# Antibody mutations against a DUF1805 domain-containing protein

The target is a DUF1805 domain-containing protein from Bacillota.

Target sequence: MVNIQPIKLRNGYVIGVEVNYPKTKLLSIMAPGVGYIMCGVLNINAMDILHGEREIIAARVTGVKNFSDLLNTEVREVTRKAAEIGIKPGMTGQTALEKMLESGGILNETCKKSG

Starting antibody Fv, numbered sequentially along each chain: VH: QVQLQESGPGLVKPSETLSLTCTVSGGSVSSRYASWGWIRQPPGKGLEWIGSIYSSGETDYNPSLKSRVTISVDTSKNQFSLKMNSMTAADTAVYYCARKGKLPFPDSPGESVYVFDYWGQGTLVTVSS VL: QSALTQPPSVSGAPGQRVAISCTGSSANIGIGLYVHWYQQLPRTAPKLLIYGDDNRPSGVPDRFSGSQSGTSASLVITGLQPEDEADYFCQSLDGKGYAYVFGTGTKVTVL

Structure prediction before any mutation:
């Protein structure tokens, strides 16, 4: 099952994406055209070291089961480029996404995918 | 005001399992704005985080201890608990329960950081035959 | 190693200024991790003193201040009082975000 929904933040919209594979849940929230936060499956080291040329803006949040948890729970690790725009471990997922929206200056467009 | 109190045995035999409970008052263990942790301090030494439990029910453990630690919550009693298997003399310490709460930054409205803002009084656990 | 190293002890007379360093590395404090500080009075639990590098929670006197620069953080106590005699610990996440890490601790002695 795939669940995609828009989420309103103080400074724009982000897109929640949940994919339920057998024995695996992928839970993320994306700031369109900028970056994303994701549950504990996200490998920040791979983003920075193996794919450093992509300049990925991402943050990992652990201890989460749904979008509300992702927004309210502590960021544990961030990519180097996320740090450059002021995203730090210890922030909430919501604060990280709001900083992504500020950095991009992107009007909130929803990218919906059906599963 | 949130208060935390540890309870459990003060003496554990080597190889046995430690079981501690933290009772929370003045707040709820189910709050989505907090997580609940265990931290220990060997006599005369520093502090070591053992693990935490989130409102989601997910746990997060210190990698050095993960293989022998279980943290659980009992929402009906407003408590969370620590079990630590295979105790040795090196595990002798004061064990604290603590809340990791969300505190706002005064100069950045809407931004917050998680920090251990409330601690229990601690309970000494001695591992001795 | 994600250690946060503090001097084992510092001392000062009442009214003096003392500073406690929390030395990390480019792999932890140097990537911009928040540093928090806890005060532990004799035979008591730690108490939050400074959070998010330099913020005081309600009830903490303004003679306590924190800062972070480069790969280190600092706690400064001005106007040292007898009741400030305690152990002080810094704390951050480790650089990979797997564990909360406390500094080695500093005993402050008021002469």
């Amino acid at each position: 099952m795939v669940n995609i929904q828009p989420i309103k933040l103080r400074n724009g919209y982000v897109i929640g994406v949940e994919v339920n594979y057998p024995k695996t849940k992928l839970l993320s929230i994306m700031a369109p055209g900028v970056g994303y936060i994701m549950c504990g499956v996200l490998n920040i080291n791979a983003m920075d070291i193996l794919h450093g040329e992509r300049e990925i803006i991402a943050a990992r949040v652990t201890g989460v089961k749904n979008f509300s948890d992702l927004l309210n729970t502590e960021v544990r690790e961030v990519t180097r480029k996320a740090a450059e725009i002021g995203i730090k471990p210890g922030m909430t997922g919501q604060t990280a996404l709001e900083k992504m929206l500020e950095s991009g200056g992107i009007l909130n467009e929803t990218c919906k995918k059906s599963g | 005001q949130v208060q935390l109190q540890e309870s459990g045995p003060g003496l554990v035999k080597p190889s046995e399992t430690l079981s501690l409970t933290c009772t929370v008052s003045g707040g709820s263990v189910s709050s989505r704005y907090a997580s609940w942790g265990w931290i220990r301090q060997p006599p005369g030494k520093g502090l070591e985080w053992i693990g935490s439990i989130y409102s989601s029910g997910e746990t997060d453990y210190n990698p050095s201890l993960k293989s022998r630690v279980t943290i659980s919550v009992d929402t009906s009693k407003n408590q969370f608990s620590l079990k630590m298997n295979s105790m040795t003399a090196a595990d002798t310490a004061v064990y604290y329960c603590a809340r990791k709460g969300k505190l706002p930054f005064p100069d950045s409205p809407g931004e917050s950081v998680y920090v251990f803002d409330y601690w229990g009084q601690g309970t000494l656990v001695t591992v001795s035959s | 190693q994600s250690a946060l190293t503090q001097p084992p002890s510092v001392s000062g007379a009442p009214g003096q200024r003392v500073a406690i360093s929390c030395t990390g590395s480019s792999a932890n404090i140097g990537i911009g991790l928040y540093v928090h500080w806890y005060q532990q009075l004799p035979r008591t639990a730690p108490k939050l003193l400074i959070y998010g590098d330099d913020n005081r929670p309600s009830g903490v006197p303004d003679r306590f201040s924190g800062s972070q620069s480069g790969t280190s953080a600092s706690l400064v106590i001005t106007g040292l009082q007898p009741e400030d005699e305690a152990d002080y610990f810094c704390q951050s996440l480790d650089g990979k975000g797997y564990a909360y890490v406390f500094g080695t601790g500093t005993k402050v002695t008021v002469l």

The structures and binding effects described here may be plausible, but they are computed, not measured.

## Heavy-chain S56N+E111T and light-chain Y98F

Problem: Heavy-chain Ser56 hydrogen-bonds to target Gly63 and Lys65, heavy-chain Glu111 pairs with target Lys99, and light-chain Tyr98 grazes target Arg60 and Arg76. What happens when all three change?

Solution: Predicted binding is far weaker than for the starting design, and no reliable complex emerges. Losing the salt bridge may contribute, but the mutations cannot be judged separately.

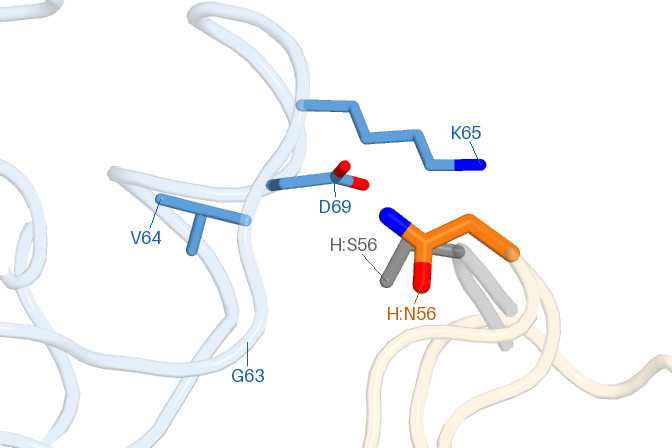
Heavy-chain S56N is overlaid on the earlier pose near target Gly63, Lys65 and Asp69, with the old side chain gray, the new orange and the target blue. In every panel, a dashed line is a polar contact in that particular model; a bond that most other predictions lack is treated as absent in the text.

## Light-chain Y100R

Problem: Light-chain Tyr100, in CDR-L3, packs against and hydrogen-bonds to target Glu74 and Arg76. How does arginine compare?

Solution: It is predicted to boost binding and is carried forward. Arg100 forms a salt bridge with Glu74, suggesting that this acid prefers a positive partner. Other shifts may also count: heavy-chain Tyr33 gains target Asp69 and Asn72, while heavy-chain Tyr54 loses several contacts.

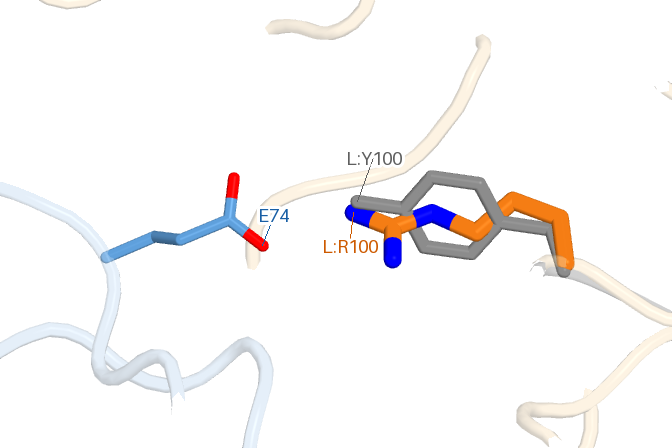
Light-chain Y100R is shown beside target Glu74, with the old binder overlaid on the new pose.

## Heavy-chain E58G

Problem: In the best design so far, heavy-chain Glu58 of CDR-H2 hydrogen-bonds to target Thr62 and pairs with target Arg76. What does glycine do here?

Solution: It is expected to hurt binding greatly. Gly58 makes no lasting contact, and heavy-chain Tyr33 loses its bond to target Asp69. The missing carboxylate is the likely cause.

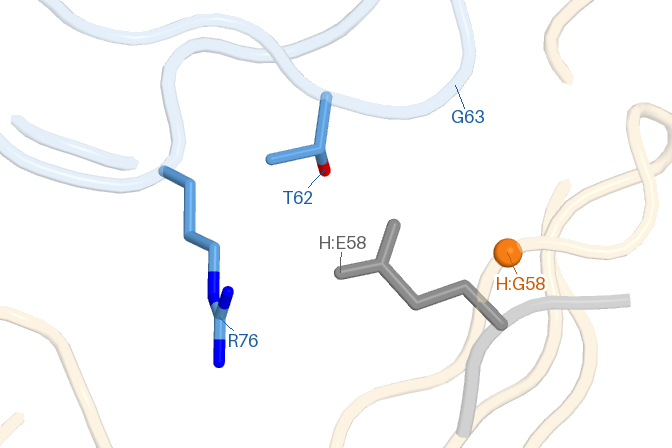
Heavy-chain E58G is shown with target Thr62, Gly63 and Arg76.

## Heavy-chain E58T

Problem: Can threonine take over from heavy-chain Glu58 beside target Thr62 and Arg76?

Solution: The mutation is predicted to diminish binding. Thr58 only brushes target Thr62 and Gly63. Short and neutral, it probably lacks both the reach and the charge to hold Arg76, so Glu58 stays.

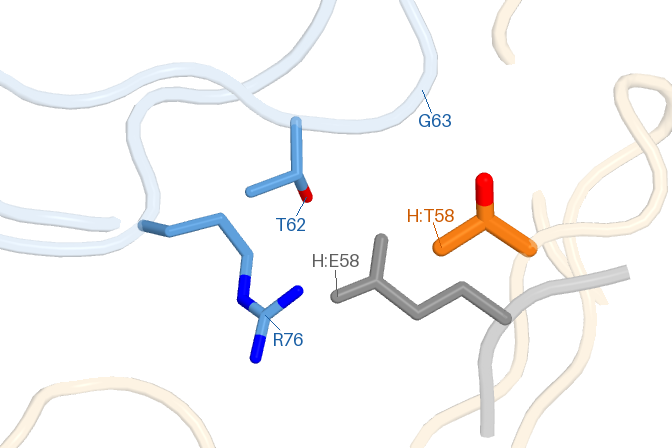
Heavy-chain E58T is shown with target Thr62, Gly63 and Arg76.

## Heavy-chain Y33N+Y114H and light-chain Y34D

Problem: Heavy-chain Tyr33 contacts target Asp69, Asn72 and Thr73; heavy-chain Tyr114 contacts target Asn72, Glu74, Gly90 and Thr92; light-chain Tyr34 rests on target Lys88 and Met91. How do smaller polar residues fare?

Solution: Together they are predicted to be very damaging, leaving the binding position uncertain. Lost aromatic packing is a plausible reason, though no single mutation can be blamed.

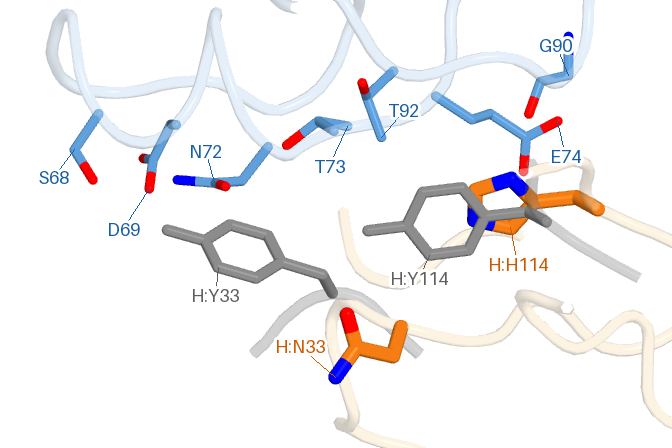
Heavy-chain Y114H and Y33N are shown with target Asp69, Asn72, Glu74 and Gly90.

## Heavy-chain Y54S

Problem: Heavy-chain Tyr54, in CDR-H2, lies against target Arg76. What follows from shortening it to serine?

Solution: Predicted binding is weaker. Ser54 has no consistent partner, and although light-chain Tyr98 picks up target Arg60 and Arg76, that apparently does not compensate. Aromatic rings pack well against arginine, which may explain the preference.

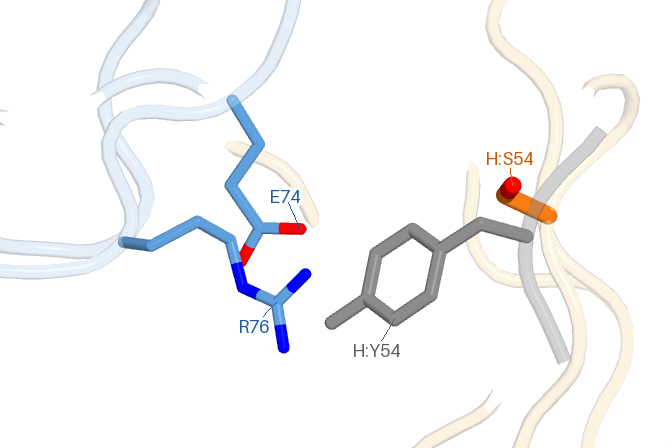
Heavy-chain Y54S is shown with target Glu74 and Arg76.

## Heavy-chain D60Q+K100A and light-chain Y34D

Problem: Heavy-chain Asp60 and Lys100 form salt bridges with target Arg76 and Glu74, respectively, while light-chain Tyr34 lies on target Lys88 and Met91. What is the effect of replacing them?

Solution: The mutant is expected to hurt binding severely and cannot be placed with confidence. Two charge pairs and a ring disappear at once, and any of these losses could matter.

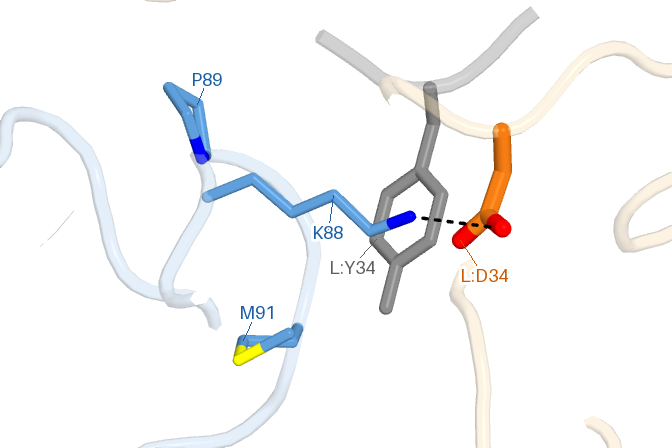
Light-chain Y34D is shown with target Lys88, Pro89 and Met91.

## Heavy-chain Y114W

Problem: Heavy-chain Tyr114, in CDR-H3, lies against target Glu74 and Thr92 and hydrogen-bonds to the backbones of target Asn72 and Gly90. How does a larger ring fare?

Solution: Tryptophan is predicted to diminish binding sharply, and no dependable pose is found. It lacks the tyrosine hydroxyl and may fit poorly between these target loops.

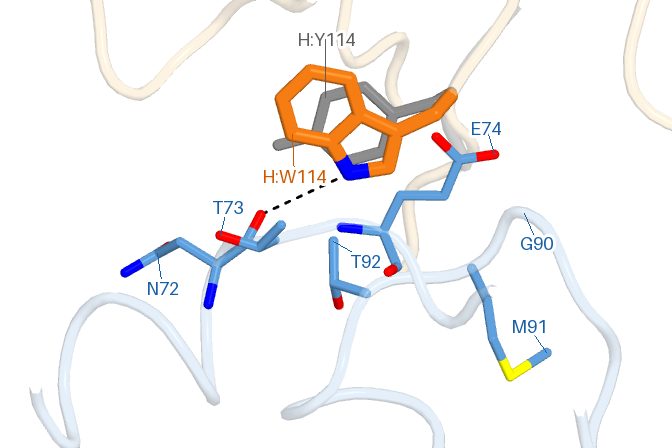
Heavy-chain Y114W is shown with target Asn72, Glu74, Gly90 and Thr92.

## Heavy-chain E111S+Y114G and light-chain R100Y

Problem: Heavy-chain Glu111 pairs with target Lys99, heavy-chain Tyr114 spans target Asn72 and Gly90, and light-chain Arg100 pairs with target Glu74. What if the first two shrink and the third reverts?

Solution: Predicted binding is much weaker, with no convincing complex. The mutant gives up two salt bridges and Tyr114's packing, so the cause may be shared.

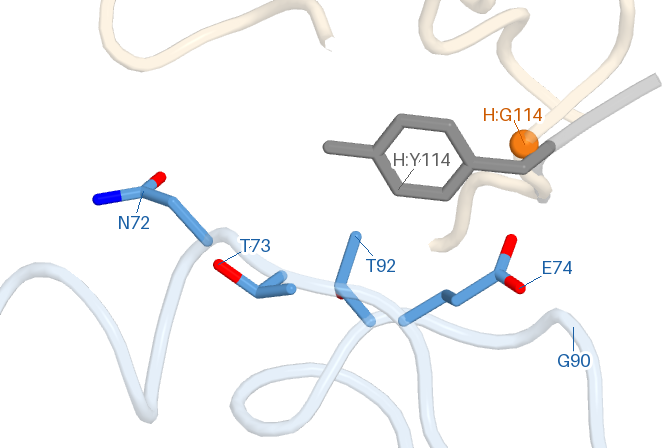
Heavy-chain Y114G is shown with target Asn72, Glu74, Gly90 and Thr92.

## Heavy-chain R32G+S56N+K100R

Problem: On the heavy chain, Arg32 pairs with target Asp69, Ser56 touches target Gly63, and Lys100 pairs with target Glu74. What do these replacements do together?

Solution: They are predicted to be advantageous, and this mutant becomes the best design so far. Gly32 gives up its contact, Asn56 hydrogen-bonds to Gly63's backbone, and Arg100 keeps the salt bridge. Heavy-chain Tyr54 also gains a hydrogen bond to Glu74, while light-chain Tyr34 loses target Met91. Arginine's broad charged group may suit Glu74, but its contribution is not isolated.

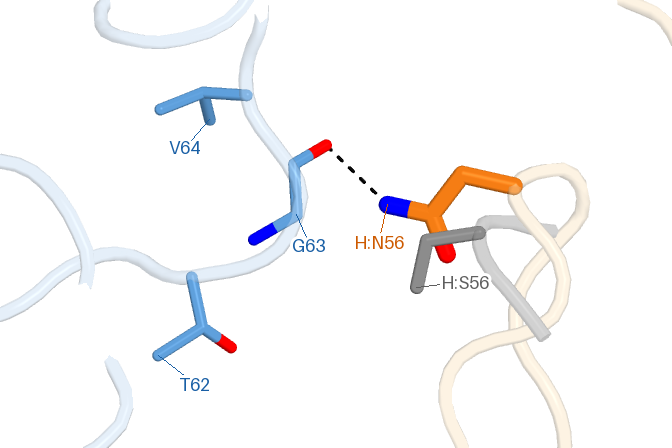
Heavy-chain S56N is shown with target Thr62, Gly63 and Val64.

## Heavy-chain Y114A

Problem: Heavy-chain Tyr114 still contacts target Asn72, Glu74, Gly90 and Thr92. What does alanine do in its place?

Solution: It is predicted to be highly damaging. Ala114 keeps the backbone bond to Gly90 and touches Glu74, but loses Asn72 and Thr92. The tyrosine side chain therefore seems to supply something the backbone cannot.

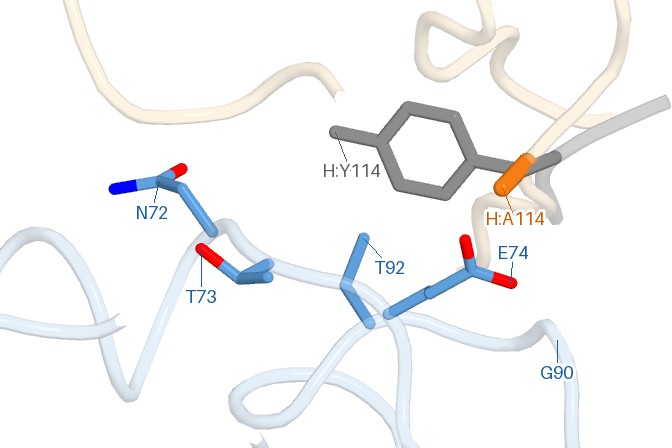
Heavy-chain Y114A is shown with target Asn72, Glu74, Gly90 and Thr92.

## Light-chain L33F

Problem: Light-chain Leu33, in CDR-L1, rests on target Pro89. How does phenylalanine compare?

Solution: The mutation is predicted to be tolerated, with binding about unchanged, and Leu33 is retained. Phe33 covers the same proline and gains no partner, suggesting that either hydrophobic side chain suffices.

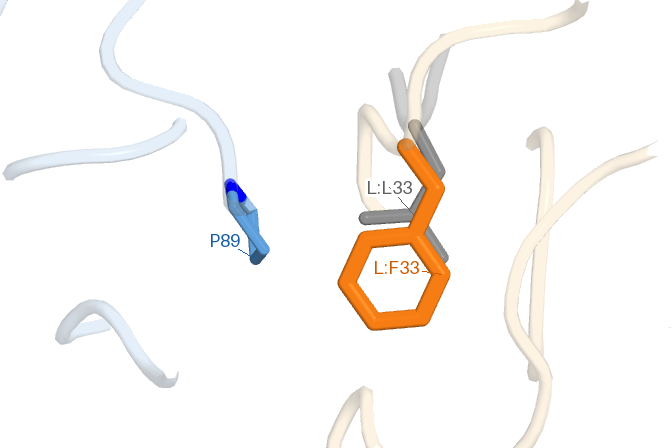
Light-chain L33F is shown with target Pro89.

## Heavy-chain Y114K

Problem: Heavy-chain Tyr114 bonds to target Asn72 and lies against the acidic target Glu74. What happens with lysine?

Solution: Predicted binding drops steeply, and the antibody has no well-defined placement. Alongside tryptophan and alanine, this suggests that the site needs tyrosine's shape and hydroxyl, which a positive charge cannot replace.

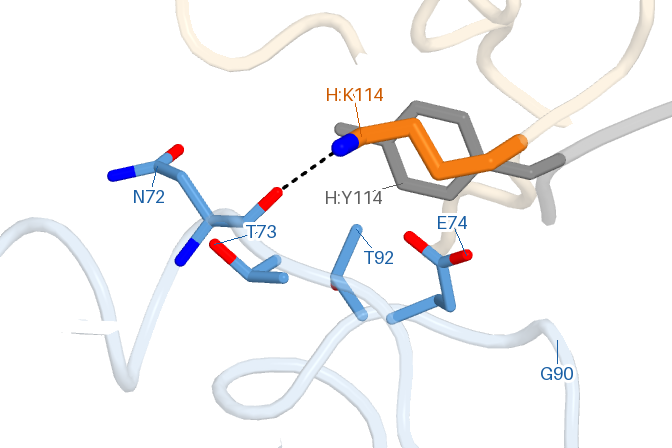
Heavy-chain Y114K is shown with target Asn72, Glu74, Gly90 and Thr92.

## Heavy-chain N56S

Problem: Heavy-chain Asn56 touches target Gly63 and hydrogen-bonds to its backbone. What does returning to serine do?

Solution: It is expected to help binding, giving a new best design so far. Ser56 touches Gly63 without the hydrogen bond, and light-chain Tyr34 regains target Met91. These contacts do not clearly explain the gain. The result does suggest that the earlier triple mutant's advantage came from heavy-chain R32G, K100R or both.

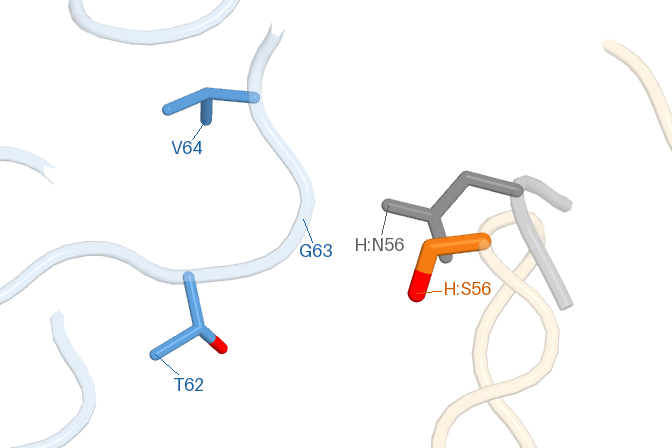
Heavy-chain N56S is shown with target Thr62, Gly63 and Val64.

## Heavy-chain G110Q+V113S and light-chain G32Q

Problem: Heavy-chain Gly110 skims target Arg10 and Glu98, heavy-chain Val113 rests on target Gly90 and Met91, and light-chain Gly32 bonds through its backbone to target Lys88. How do polar replacements fare?

Solution: The mutant is predicted to diminish binding and is set aside. Gln110 reaches Arg10 and Gln32 touches target Ala83, but the Lys88 bond is gone and Ser113 hardly meets Gly90. Heavy-chain Glu58 also loses its salt bridge with target Arg76. The combined losses probably outweigh the new contacts.

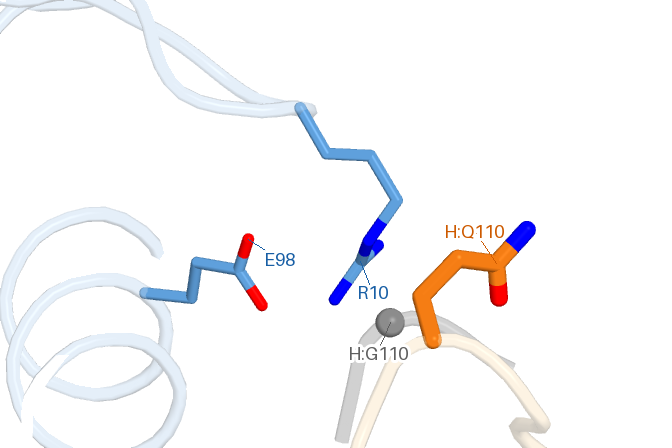
Heavy-chain G110Q is shown with target Arg10 and Glu98.

## What the target wants from a binder

The best design overall carries heavy-chain R32G+K100R and light-chain Y100R. Its modelled interface is confident, and its predicted binding is far stronger than at the start.

Final sequence: VH: QVQLQESGPGLVKPSETLSLTCTVSGGSVSSGYASWGWIRQPPGKGLEWIGSIYSSGETDYNPSLKSRVTISVDTSKNQFSLKMNSMTAADTAVYYCARRGKLPFPDSPGESVYVFDYWGQGTLVTVSS VL: QSALTQPPSVSGAPGQRVAISCTGSSANIGIGLYVHWYQQLPRTAPKLLIYGDDNRPSGVPDRFSGSQSGTSASLVITGLQPEDEADYFCQSLDGKGYARVFGTGTKVTVL

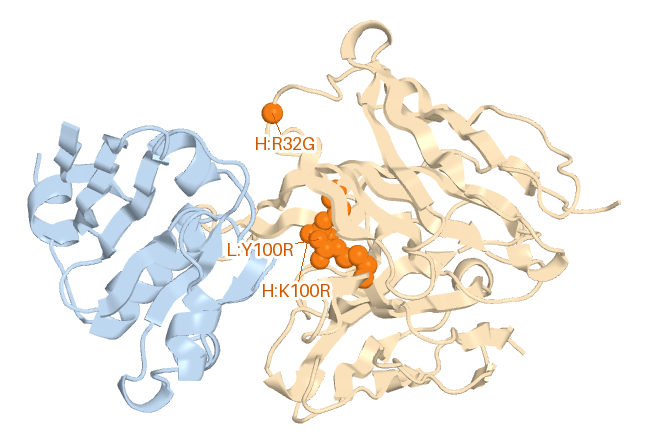
The final complex shows the target in pale blue and the binder in pale orange, with side chains that differ from the start as orange spheres.

The predictions favor complementary charges around target Glu74 and Arg76. Arginines at position 100 of both chains meet Glu74, while heavy-chain Glu58 and Asp60 meet Arg76. Heavy-chain Tyr54 lies against both target residues. Heavy-chain Tyr114 appears especially hard to replace, since every substitution tried alone greatly weakens predicted binding.

Around this center, serine is favored over asparagine at heavy-chain 56, and leucine or phenylalanine at light-chain 33 suits target Pro89. Heavy-chain Tyr33 contacts target Asp69, heavy-chain Glu111 pairs with target Lys99, and heavy-chain Val113 and light-chain Tyr34 cover target Met91, though these four were changed only in combinations.

The predictions argue against replacing heavy-chain Tyr114, trimming heavy-chain Tyr54, putting a short neutral residue at heavy-chain 58, or removing several rings or salt bridges at once.